# A nanobody against EpsQ from Bacillota

A tryptophan stands out on one helix of EpsQ, a protein from Bacillota. Beside it, a strand edge and another helix complete the site this nanobody covers. All structures and binding effects described here come from prediction, and none from experiment.

Target sequence: MIKKICAGIVTYNPDILRLKKNISNIANQVKTIIIFDNGSENINNIIELISCYSNVYILNNPENKGIAYALNKIFEWGKKNNFEWVLTLDQDSVAPLNLIKYLSEFISEKNAIVAPNILYKDNEQYKEIHDHDYEYVSWAITSASLTQLKAWEEIGGFDEYLFIDKVDYDFCVRLRCKGYFLVRTYKVTLDHELGNLNCIRLFGKTIYVTHHSPQRKYYMVRNSIYLKKKLGSGTPARDVIKLIAKTLLFEKKKMLNFSFIYRGIVDGAKS

Starting nanobody: QVQLVESGGGLVQPGRSLRLSCAASGYDISRITMAWYRQAPGKQRELVASIDIDDDTEYADSVKGRFTISRDNGKNTVYLQMNSLKPEDTAVYYCNVLTAKYWGQGTQVTVSS

Structure prediction before any mutation:
Amino acid sequence: MIKKICAGIVTYNPDILRLKKNISNIANQVKTIIIFDNGSENINNIIELISCYSNVYILNNPENKGIAYALNKIFEWGKKNNFEWVLTLDQDSVAPLNLIKYLSEFISEKNAIVAPNILYKDNEQYKEIHDHDYEYVSWAITSASLTQLKAWEEIGGFDEYLFIDKVDYDFCVRLRCKGYFLVRTYKVTLDHELGNLNCIRLFGKTIYVTHHSPQRKYYMVRNSIYLKKKLGSGTPARDVIKLIAKTLLFEKKKMLNFSFIYRGIVDGAKS
Amino acid sequence: QVQLVESGGGLVQPGRSLRLSCAASGYDISRITMAWYRQAPGKQRELVASIDIDDDTEYADSVKGRFTISRDNGKNTVYLQMNSLKPEDTAVYYCNVLTAKYWGQGTQVTVSS
């Protein structure tokens, strides 16, 4: 079982202490850990870190080619080395102990992804009581998710045009279109940080505001338009309007952000 | 204490061959992509060749078919075999991990009549 599972971590300028804790929690749960470094400036610190582990290897690229490219390189390596499942981890989350034990309960031909419960620690403390130990879901983030390599190969992998943003959404939609199931288990929980998240109270409701770089906004717009054409799903007009409104209300460099949004619209329409 | 020491450079005539060596200490080169770079006077450093953890190689267009990167994991050493050398191959050659930010002294290769 553990011999057929590898883990993949995509890195770009990671916090070394957090990366070390993540690796230390996972190194004995999988046969091999592959780090795909997407062009980090602190690559030498990553190299020094892995010297403490006999089963950690680095693939790297001179420049950041986005998350979809990096994930595909990890899965291609896993296929070449006869693995059947890939545990994907982002650099900012620390995998729980016994993660693979609980995810492995749902390993089957029909399940393309087995994901843990997610606790967003940047929000208010939230404990959720569930009536059941698992559920079938329509999508899951790639952090701490166990993905069937055969399913990844059957749908042609992650769409590298996306670069970043909506990569997991597109992947999950295409898996479900092939008849695969996606499972979330509540027996194990990942503590996950949302980065630039803020909270605003409006009309008795809590509204979460995520701040994105101008470049991230470009991809958010471009990809939403592109995926509407590719998958026939999504709400690009709504997504763009929400992003424009958030930029007007919360961004200091409004003109810079709007220029990237505009370029996203143009490039998304051309794709 | 991670160290990479390049050697094997020198002065050679056009059309001749050189083999560069890069001895590593303090970490295991079999677990990361290793690369050779070069920097000619007045020019930016460029990637020449790389070899990944599966021994898959990539080369700059200017050296394809002439240069070969390899490694000996038992000696923890990376090599660059340079055949059919041309004057434009004159540069300081550096061994490093791919995307490194800090560089050693390198080894000088001069191709001249």
């Amino acid at each position: 079982m553990i011999k057929k599972i590898c883990a993949g971590i995509v890195t770009y300028n990671p916090d070394i202490l957090r990366l070390k804790k993540n690796i230390s929690n996972i190194a004995n749960q999988v046969k091999t850990i592959i780090i795909f470094d997407n062009g980090s400036e602190n690559i030498n610190n990553i190299i020094e870190l892995i010297s403490c582990y006999s089963n950690v290897y680095i693939l790297n690229n001179p420049e950041n080619k986005g998350i979809a490219y990096a994930l595909n390189k990890i899965f291609e390596w896993g296929k070449k080395n006869n693995f059947e499942w890939v545990l994907t981890l982002d650099q900012d989350s620390v995998a729980p102990l016994n993660l693979i034990k609980y995810l492995s309960e749902f390993i089957s031909e029909k399940n393309a992804i087995v994901a843990p419960n997610i606790l967003y620690k940047d929000n208010e403390q939230y404990k959720e009581i569930h009536d059941h130990d698992y559920e079938y879901v329509s999508w899951a983030i790639t952090s701490a998710s166990l993905t069937q390599l055969k399913a990844w190969e059957e749908i042609g992998g992650f769409d590298e045009y996306l670069f970043i943003d909506k990569v997991d959404y597109d992947f999950c939609v295409r898996l479900r279109c092939k008849g695969y199931f996606l499972v979330r288990t509540y027996k194990v929980t990942l503590d996950h940080e949302l980065g630039n998240l803020n909270c605003i109270r409006l009309f008795g409701k809590t509204i979460y505001v995520t701040h994105h770089s101008p470049q991230r906004k470009y991809y958010m717009v471009r990809n939403s338009i592109y995926l509407k054409k590719k998958l026939g799903s999504g709400t690009p007009a709504r997504d763009v309007i929400k992003l424009i409104a958030k930029t007007l209300l919360f961004e200091k460099k409004k003109m810079l952000n709007f220029s990237f949004i505009y370029r996203g619209i143009v490039d998304g329409a051309k794709s | 204490q991670v160290q990479l020491v390049e050697s094997g450079g020198g002065l050679v005539q056009p059309g001749r061959s050189l083999r560069l060596s890069c001895a590593a200490s303090g970490y295991d080169i079999s677990r990361i992509t290793m690369a050779w770079y070069r920097q000619a006077p007045g020019k930016q450093r460029e990637l020449v060749a790389s070899i990944d953890i599966d021994d898959d190689t990539e080369y700059a267009d200017s050296v394809k078919g002439r240069f070969t990167i390899s490694r000996d994991n038992g000696k923890n050493t990376v090599y660059l075999q340079m055949n059919s050398l041309k004057p434009e191959d004159t540069a300081v050659y550096y061994c490093n991990v791919l995307t490194a930010k800090y560089w050693g002294q390198g080894t000088q290769v001069t191709v001249s009549s």

Numbering runs sequentially along each chain, without an antibody scheme. Substitutions are always in the nanobody, and each mutant is compared with the reference, the best design so far.

## p.Ser30Met/p.Arg31Met

In CDR1, Ser30 grazes target Tyr57. Arg31 rests against that tyrosine, hydrogen-bonds to the backbone of target Ile50, Tyr53 and Val56, and pairs its main chain with target Ile58.

The mutant ranks far worse, with no reliable pose. Methionine's side chain cannot donate hydrogen bonds, a likely cost at 31.

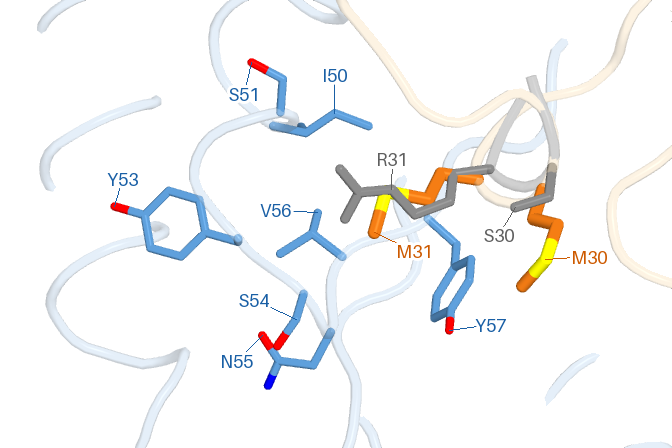
Substitutions p.Ser30Met/p.Arg31Met near target Ile50, Tyr53 and Tyr57, with old side chains gray, new ones orange and the target blue. Throughout, dashed lines are the polar contacts of just the one model drawn; the text counts only contacts that most of the models share.

## p.Ile32Val/p.Leu98Tyr

Ile32 in CDR1 touches target Ile47 and Ile58, while Leu98 in CDR3 lies along target Asn60, Asn61 and Pro62.

Predicted affinity increases, making this the reference. Val32 retains only Ile58. Tyr98 covers Asn60 and Pro62 and bonds to Asn60 through its backbone, although nanobody Thr33 loses its bond there. Nanobody Arg31 and Tyr102 gain packing on target Ile50 and Asn44, respectively, suggesting that the loops resettle.

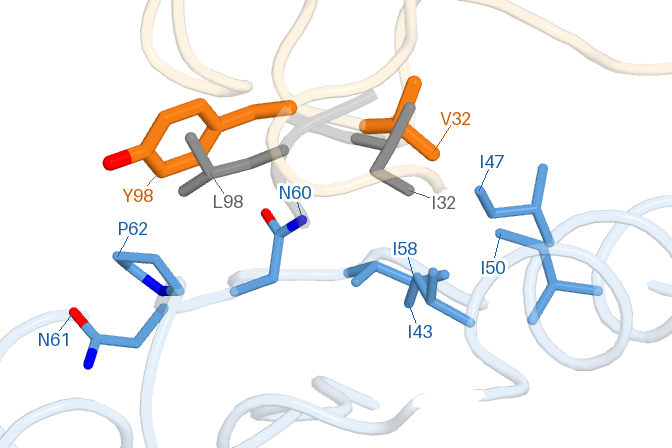
Substitutions p.Ile32Val/p.Leu98Tyr with target Ile47, Ile58, Asn60 and Pro62.

## p.Asp54Met/p.Tyr98Leu

Asp54 in CDR2 hydrogen-bonds to target Trp77 and forms a salt bridge with target Lys80. Tyr98, beside target Asn60 and Pro62, reverts to leucine.

The modelled interface improves, and both substitutions are carried forward. Met54 nestles against target Leu59, Trp77 and Lys80, Leu98 keeps the tyrosine's contacts, and nanobody Thr33 regains its bond. Methionine plausibly suits this largely nonpolar patch, but its contribution is not isolated.

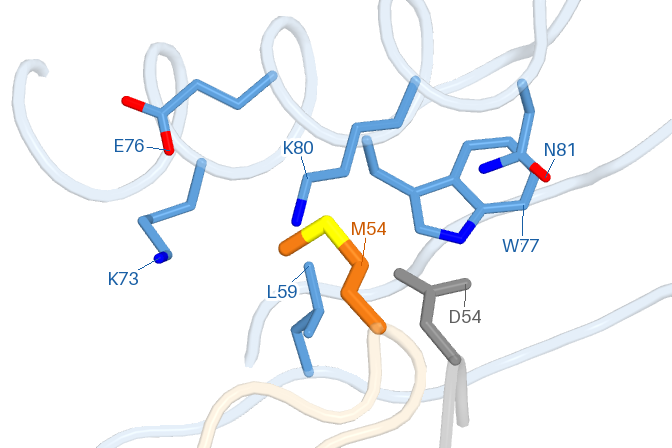
Substitution p.Asp54Met with target Leu59, Trp77 and Lys80.

## p.Arg31Leu/p.Asp52Leu/p.Leu98Ala/p.Tyr102Arg

Arg31 grips the target backbone, Asp52 touches target Leu59, and Leu98 covers target Asn60 and Pro62. Tyr102 in CDR3 bonds to the backbone of target Asn44 and leans on Asn44 and Ile47.

This combination ranks much worse and yields no dependable complex. Losing the donor at 31 is one possible cause among changes to every loop.

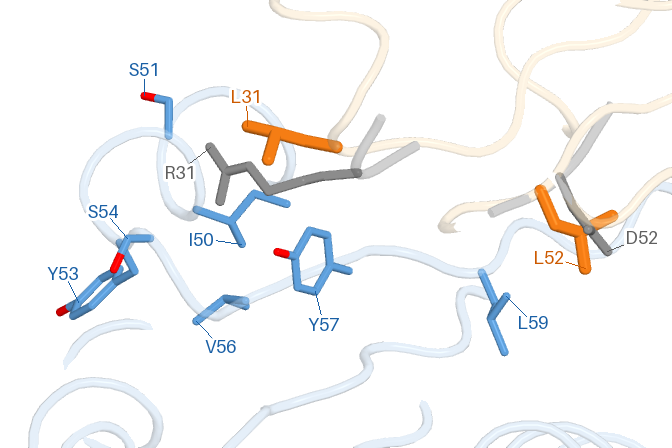
Substitutions p.Arg31Leu/p.Asp52Leu with target Tyr53, Tyr57 and Leu59.

## p.Arg31Lys/p.Leu98Tyr

Arg31 reaches the backbone of target Ile50, Tyr53 and Val56, and Leu98 sits on target Asn60 and Pro62.

The mutant is predicted to bind more weakly. Lys31 bonds to the backbone of target Tyr53 and Ser54 instead, Tyr98 gives up packing on Asn60, and nanobody Thr33 loses its bond. Lysine's compact amino group may span this backbone less readily than arginine's broad guanidinium.

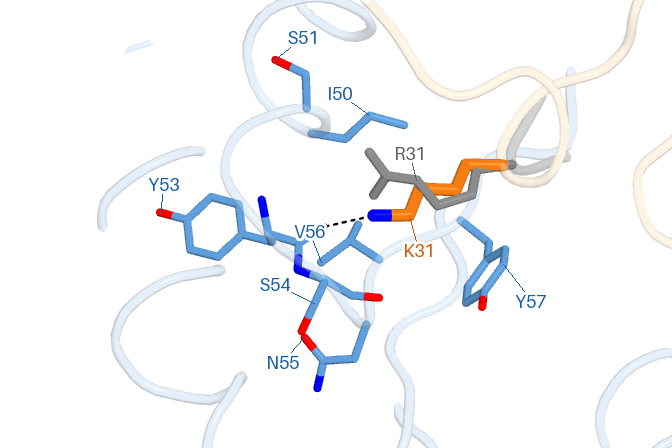
Substitution p.Arg31Lys with target Tyr53, Ser54 and Tyr57.

## p.Arg31Lys/p.Thr99Leu

The same substitution of the backbone-binding Arg31 accompanies one at CDR3 Thr99, which hydrogen-bonds to target Asn60 and touches Pro62.

Predicted affinity decreases. The Lys31 side chain bonds only to target Tyr53, and Leu99, lacking a hydroxyl, keeps only Pro62. Nanobody Lys101 and Tyr102 also lose their bonds to target Asn44, so CDR3 probably sits less securely.

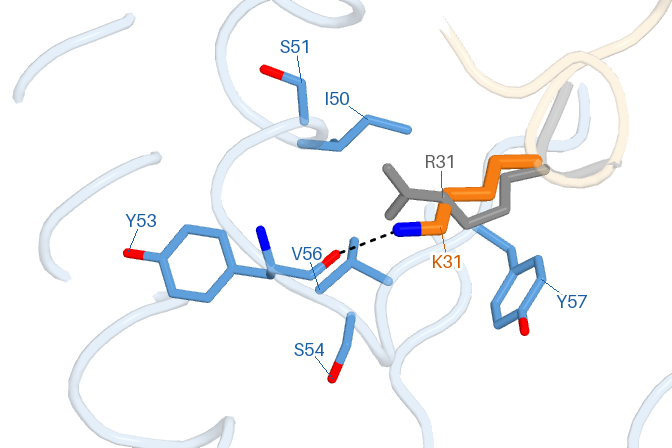
Substitution p.Arg31Lys with target Ile50, Tyr53 and Val56.

## p.Arg31Tyr/p.Leu98Arg/p.Thr99Phe/p.Lys101Asp

Arg31 holds the target backbone, Leu98 and Thr99 meet target Asn60 and Pro62, and the main chain of Lys101 bonds to target Asn44.

The modelled interface deteriorates sharply, leaving no credible pose. Added bulk or the charge reversal near target Glu48 could be responsible.

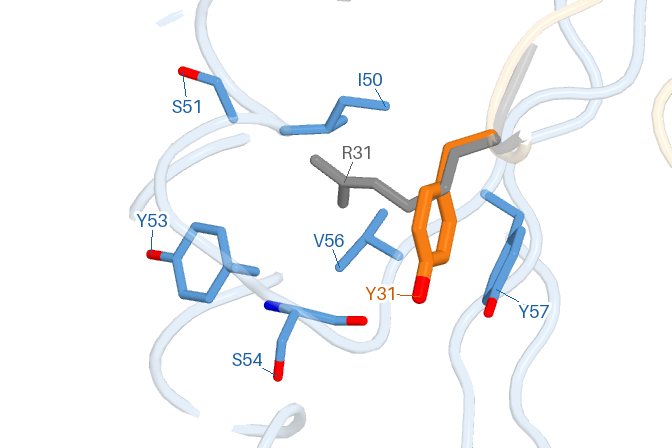
Substitution p.Arg31Tyr, overlaid on the reference pose, with target Ile50, Tyr53 and Tyr57.

## p.Leu98Thr/p.Ala100Phe/p.Lys101Arg/p.Tyr102Ser

Within CDR3, Leu98 contacts target Asn60 and Pro62, Ala100 brushes target Ile43, Asn44 and Ile47, and Lys101 and Tyr102 bond to Asn44.

The result ranks far worse, and its placement is uncertain. Phenylalanine may crowd the helix, while serine cannot replace the tyrosine ring.

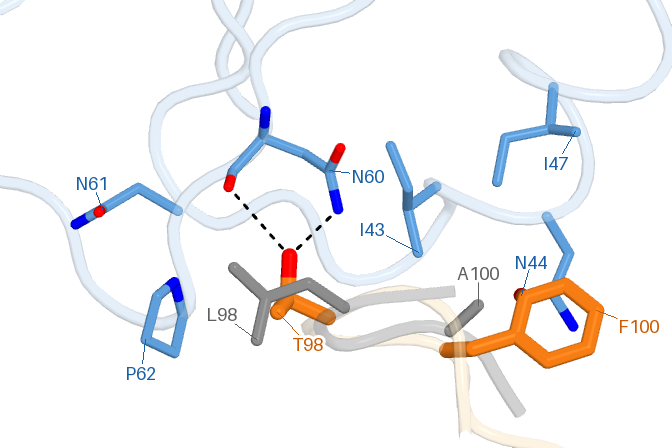
Substitutions p.Leu98Thr/p.Ala100Phe with target Asn44, Ile47, Asn60 and Pro62.

## p.Tyr27Asp/p.Val32Ile

Tyr27 in CDR1 has no stable target contact in this reference, and Val32 touches target Ile58.

Predicted affinity decreases steeply. Asp27 merely skims target Ser51. Ile32 recovers target Ile47, while nanobody Tyr102 loses both Ile47 and its Asn44 bond. These modest shifts do not fully explain the drop.

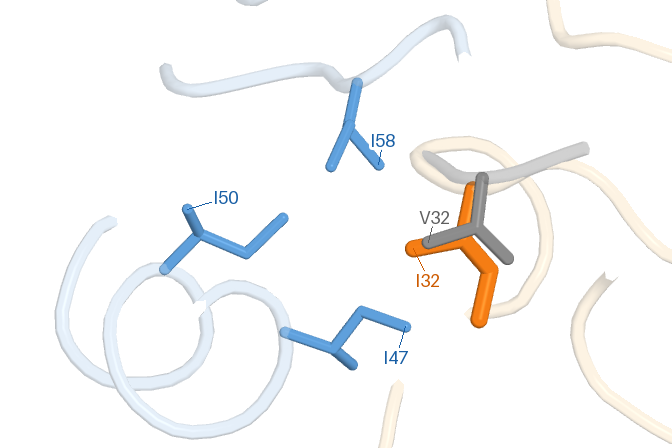
Substitution p.Val32Ile with target Ile47, Ile50 and Ile58.

## p.Asp52Glu/p.Leu98Gly

Asp52 lies against target Leu59, and Leu98 against target Asn60 and Pro62.

The mutant ranks much worse, without a trustworthy pose. Glycine removes packing and may loosen CDR3, though the longer acid beside Leu59 could also hurt.

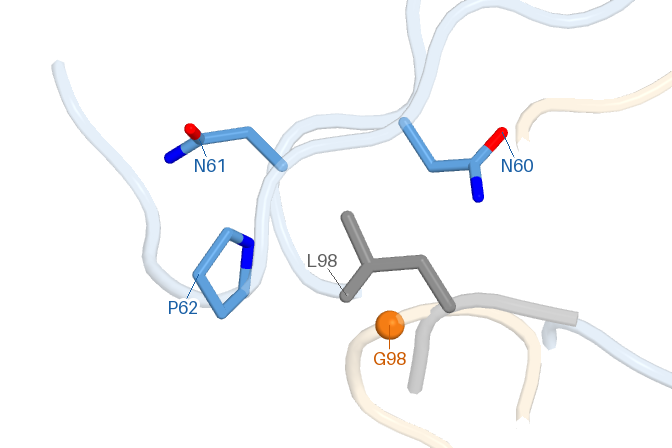
Substitution p.Leu98Gly with target Asn60, Asn61 and Pro62.

## p.Leu98Met/p.Tyr102Thr

Leu98 covers target Asn60 and Pro62, while Tyr102 spans target Asn44 and Ile47.

The pair is predicted to bind far more weakly. Met98 preserves leucine's contacts, whereas Thr102 hydrogen-bonds to Asn44 but loses the ring's packing, making it the likelier cause.

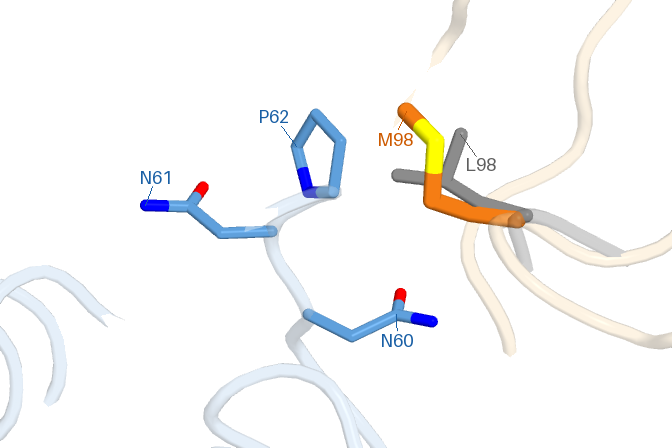
Substitution p.Leu98Met with target Asn60, Asn61 and Pro62.

## p.Arg31Asn/p.Ala100Ser

Arg31 bonds to the target backbone around Tyr53, and Ala100 sits lightly by target Ile43, Asn44 and Ile47.

The modelled interface deteriorates severely, and no pose is convincing. Asparagine can donate hydrogen bonds but is uncharged and probably too short here.

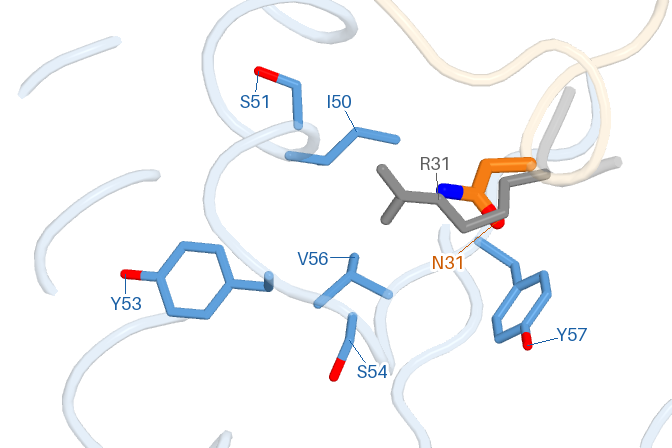
Substitution p.Arg31Asn with target Ile50, Tyr53 and Val56.

## p.Arg31Lys/p.Leu98Tyr/p.Thr99Leu/p.Ala100Ser

Arg31 engages the backbone of target Ile50, Tyr53 and Val56. Leu98 and Thr99 contact target Asn60 and Pro62, and Ala100 skirts the helix at target Asn44.

This mutant ranks far better and becomes the reference. Lys31 bonds to the backbone of target Tyr53, Ser54 and Val56. Tyr98 keeps the Asn60 backbone bond and Pro62, Leu99 covers Asn61 and Pro62, and Ser100 remains peripheral. Nanobody Tyr27 now engages target Ile47 and Ser51, although nanobody Thr33 and Tyr102 lose their bonds to Asn60 and Asn44, respectively.

Lys31 ranks worse with either Tyr98 or Leu99 alone, so the gain probably reflects a joint adjustment of the loops. It cannot be assigned to Ser100.

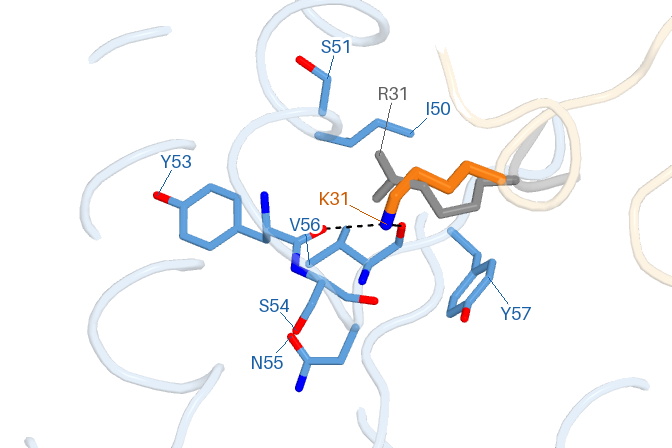
Substitution p.Arg31Lys with target Tyr53, Ser54, Val56 and Tyr57.

## p.Tyr27Arg/p.Lys31Met/p.Val32Tyr/p.Val97Thr

Tyr27 lies on target Ile47 and Ser51, bonding to the Ile47 backbone. Lys31 holds the backbone around target Tyr53, Val32 touches target Ile58, and CDR3 Val97 touches Ile47.

Predicted affinity decreases greatly, so the reference stands. Tyr32 spreads over target Ile47, Ile50 and Ile58, and Thr97 retains Ile47. However, Arg27 scarcely reaches the target, and Met31 packs without side-chain hydrogen bonds. Nanobody salt bridges to target Lys80 and Glu48 also vanish. Extra packing apparently cannot repay these polar losses.

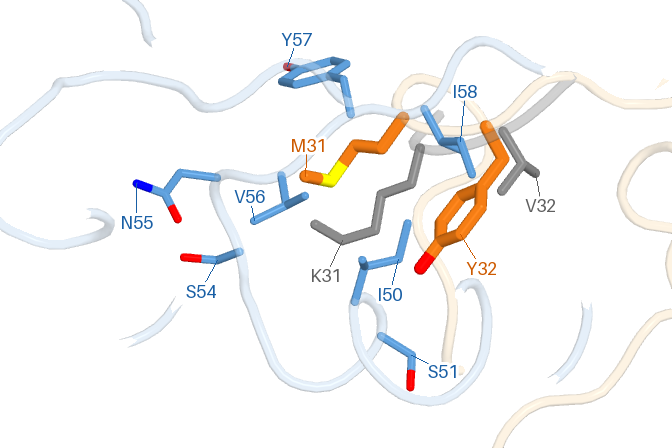
Substitutions p.Lys31Met/p.Val32Tyr with target Ile47, Ile50, Tyr57 and Ile58.

## What the predictions favor

The best design carries p.Arg31Lys/p.Ile32Val/p.Asp54Met/p.Leu98Tyr/p.Thr99Leu/p.Ala100Ser. It ranks far better than the start, with a confidently modelled interface.

Final nanobody: QVQLVESGGGLVQPGRSLRLSCAASGYDISKVTMAWYRQAPGKQRELVASIDIMDDTEYADSVKGRFTISRDNGKNTVYLQMNSLKPEDTAVYYCNVYLSKYWGQGTQVTVSS

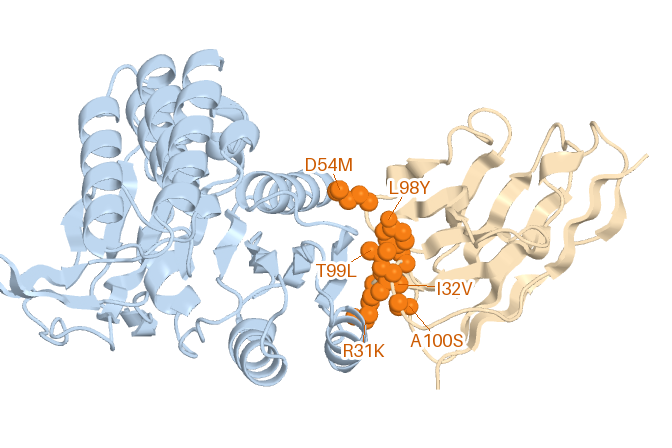
The final complex, with EpsQ pale blue, the nanobody pale orange and side chains that differ from the start as orange spheres.

The predictions favor a long, positively charged donor at nanobody position 31, facing the target backbone from Tyr53 to Val56, with its main chain paired to Ile58. Arginine serves, and lysine does so best alongside Tyr98, Leu99 and Ser100.

Around target Tyr57, Leu59 and Trp77, they favor nonpolar Ile53 and Met54, with nanobody Asp56 pairing with target Lys80. Nanobody Val32 suits target Ile58, and leucine or tyrosine at 98 covers target Pro62. Along the other helix, nanobody Tyr27 and Val97 meet target Ile47, while Lys101 and Tyr102 engage target Glu48.

They disfavor residues other than arginine or lysine at 31, small side chains at 98, and replacing Tyr27 or Tyr102. Because every mutant carries several substitutions, these preferences remain inferences from combinations.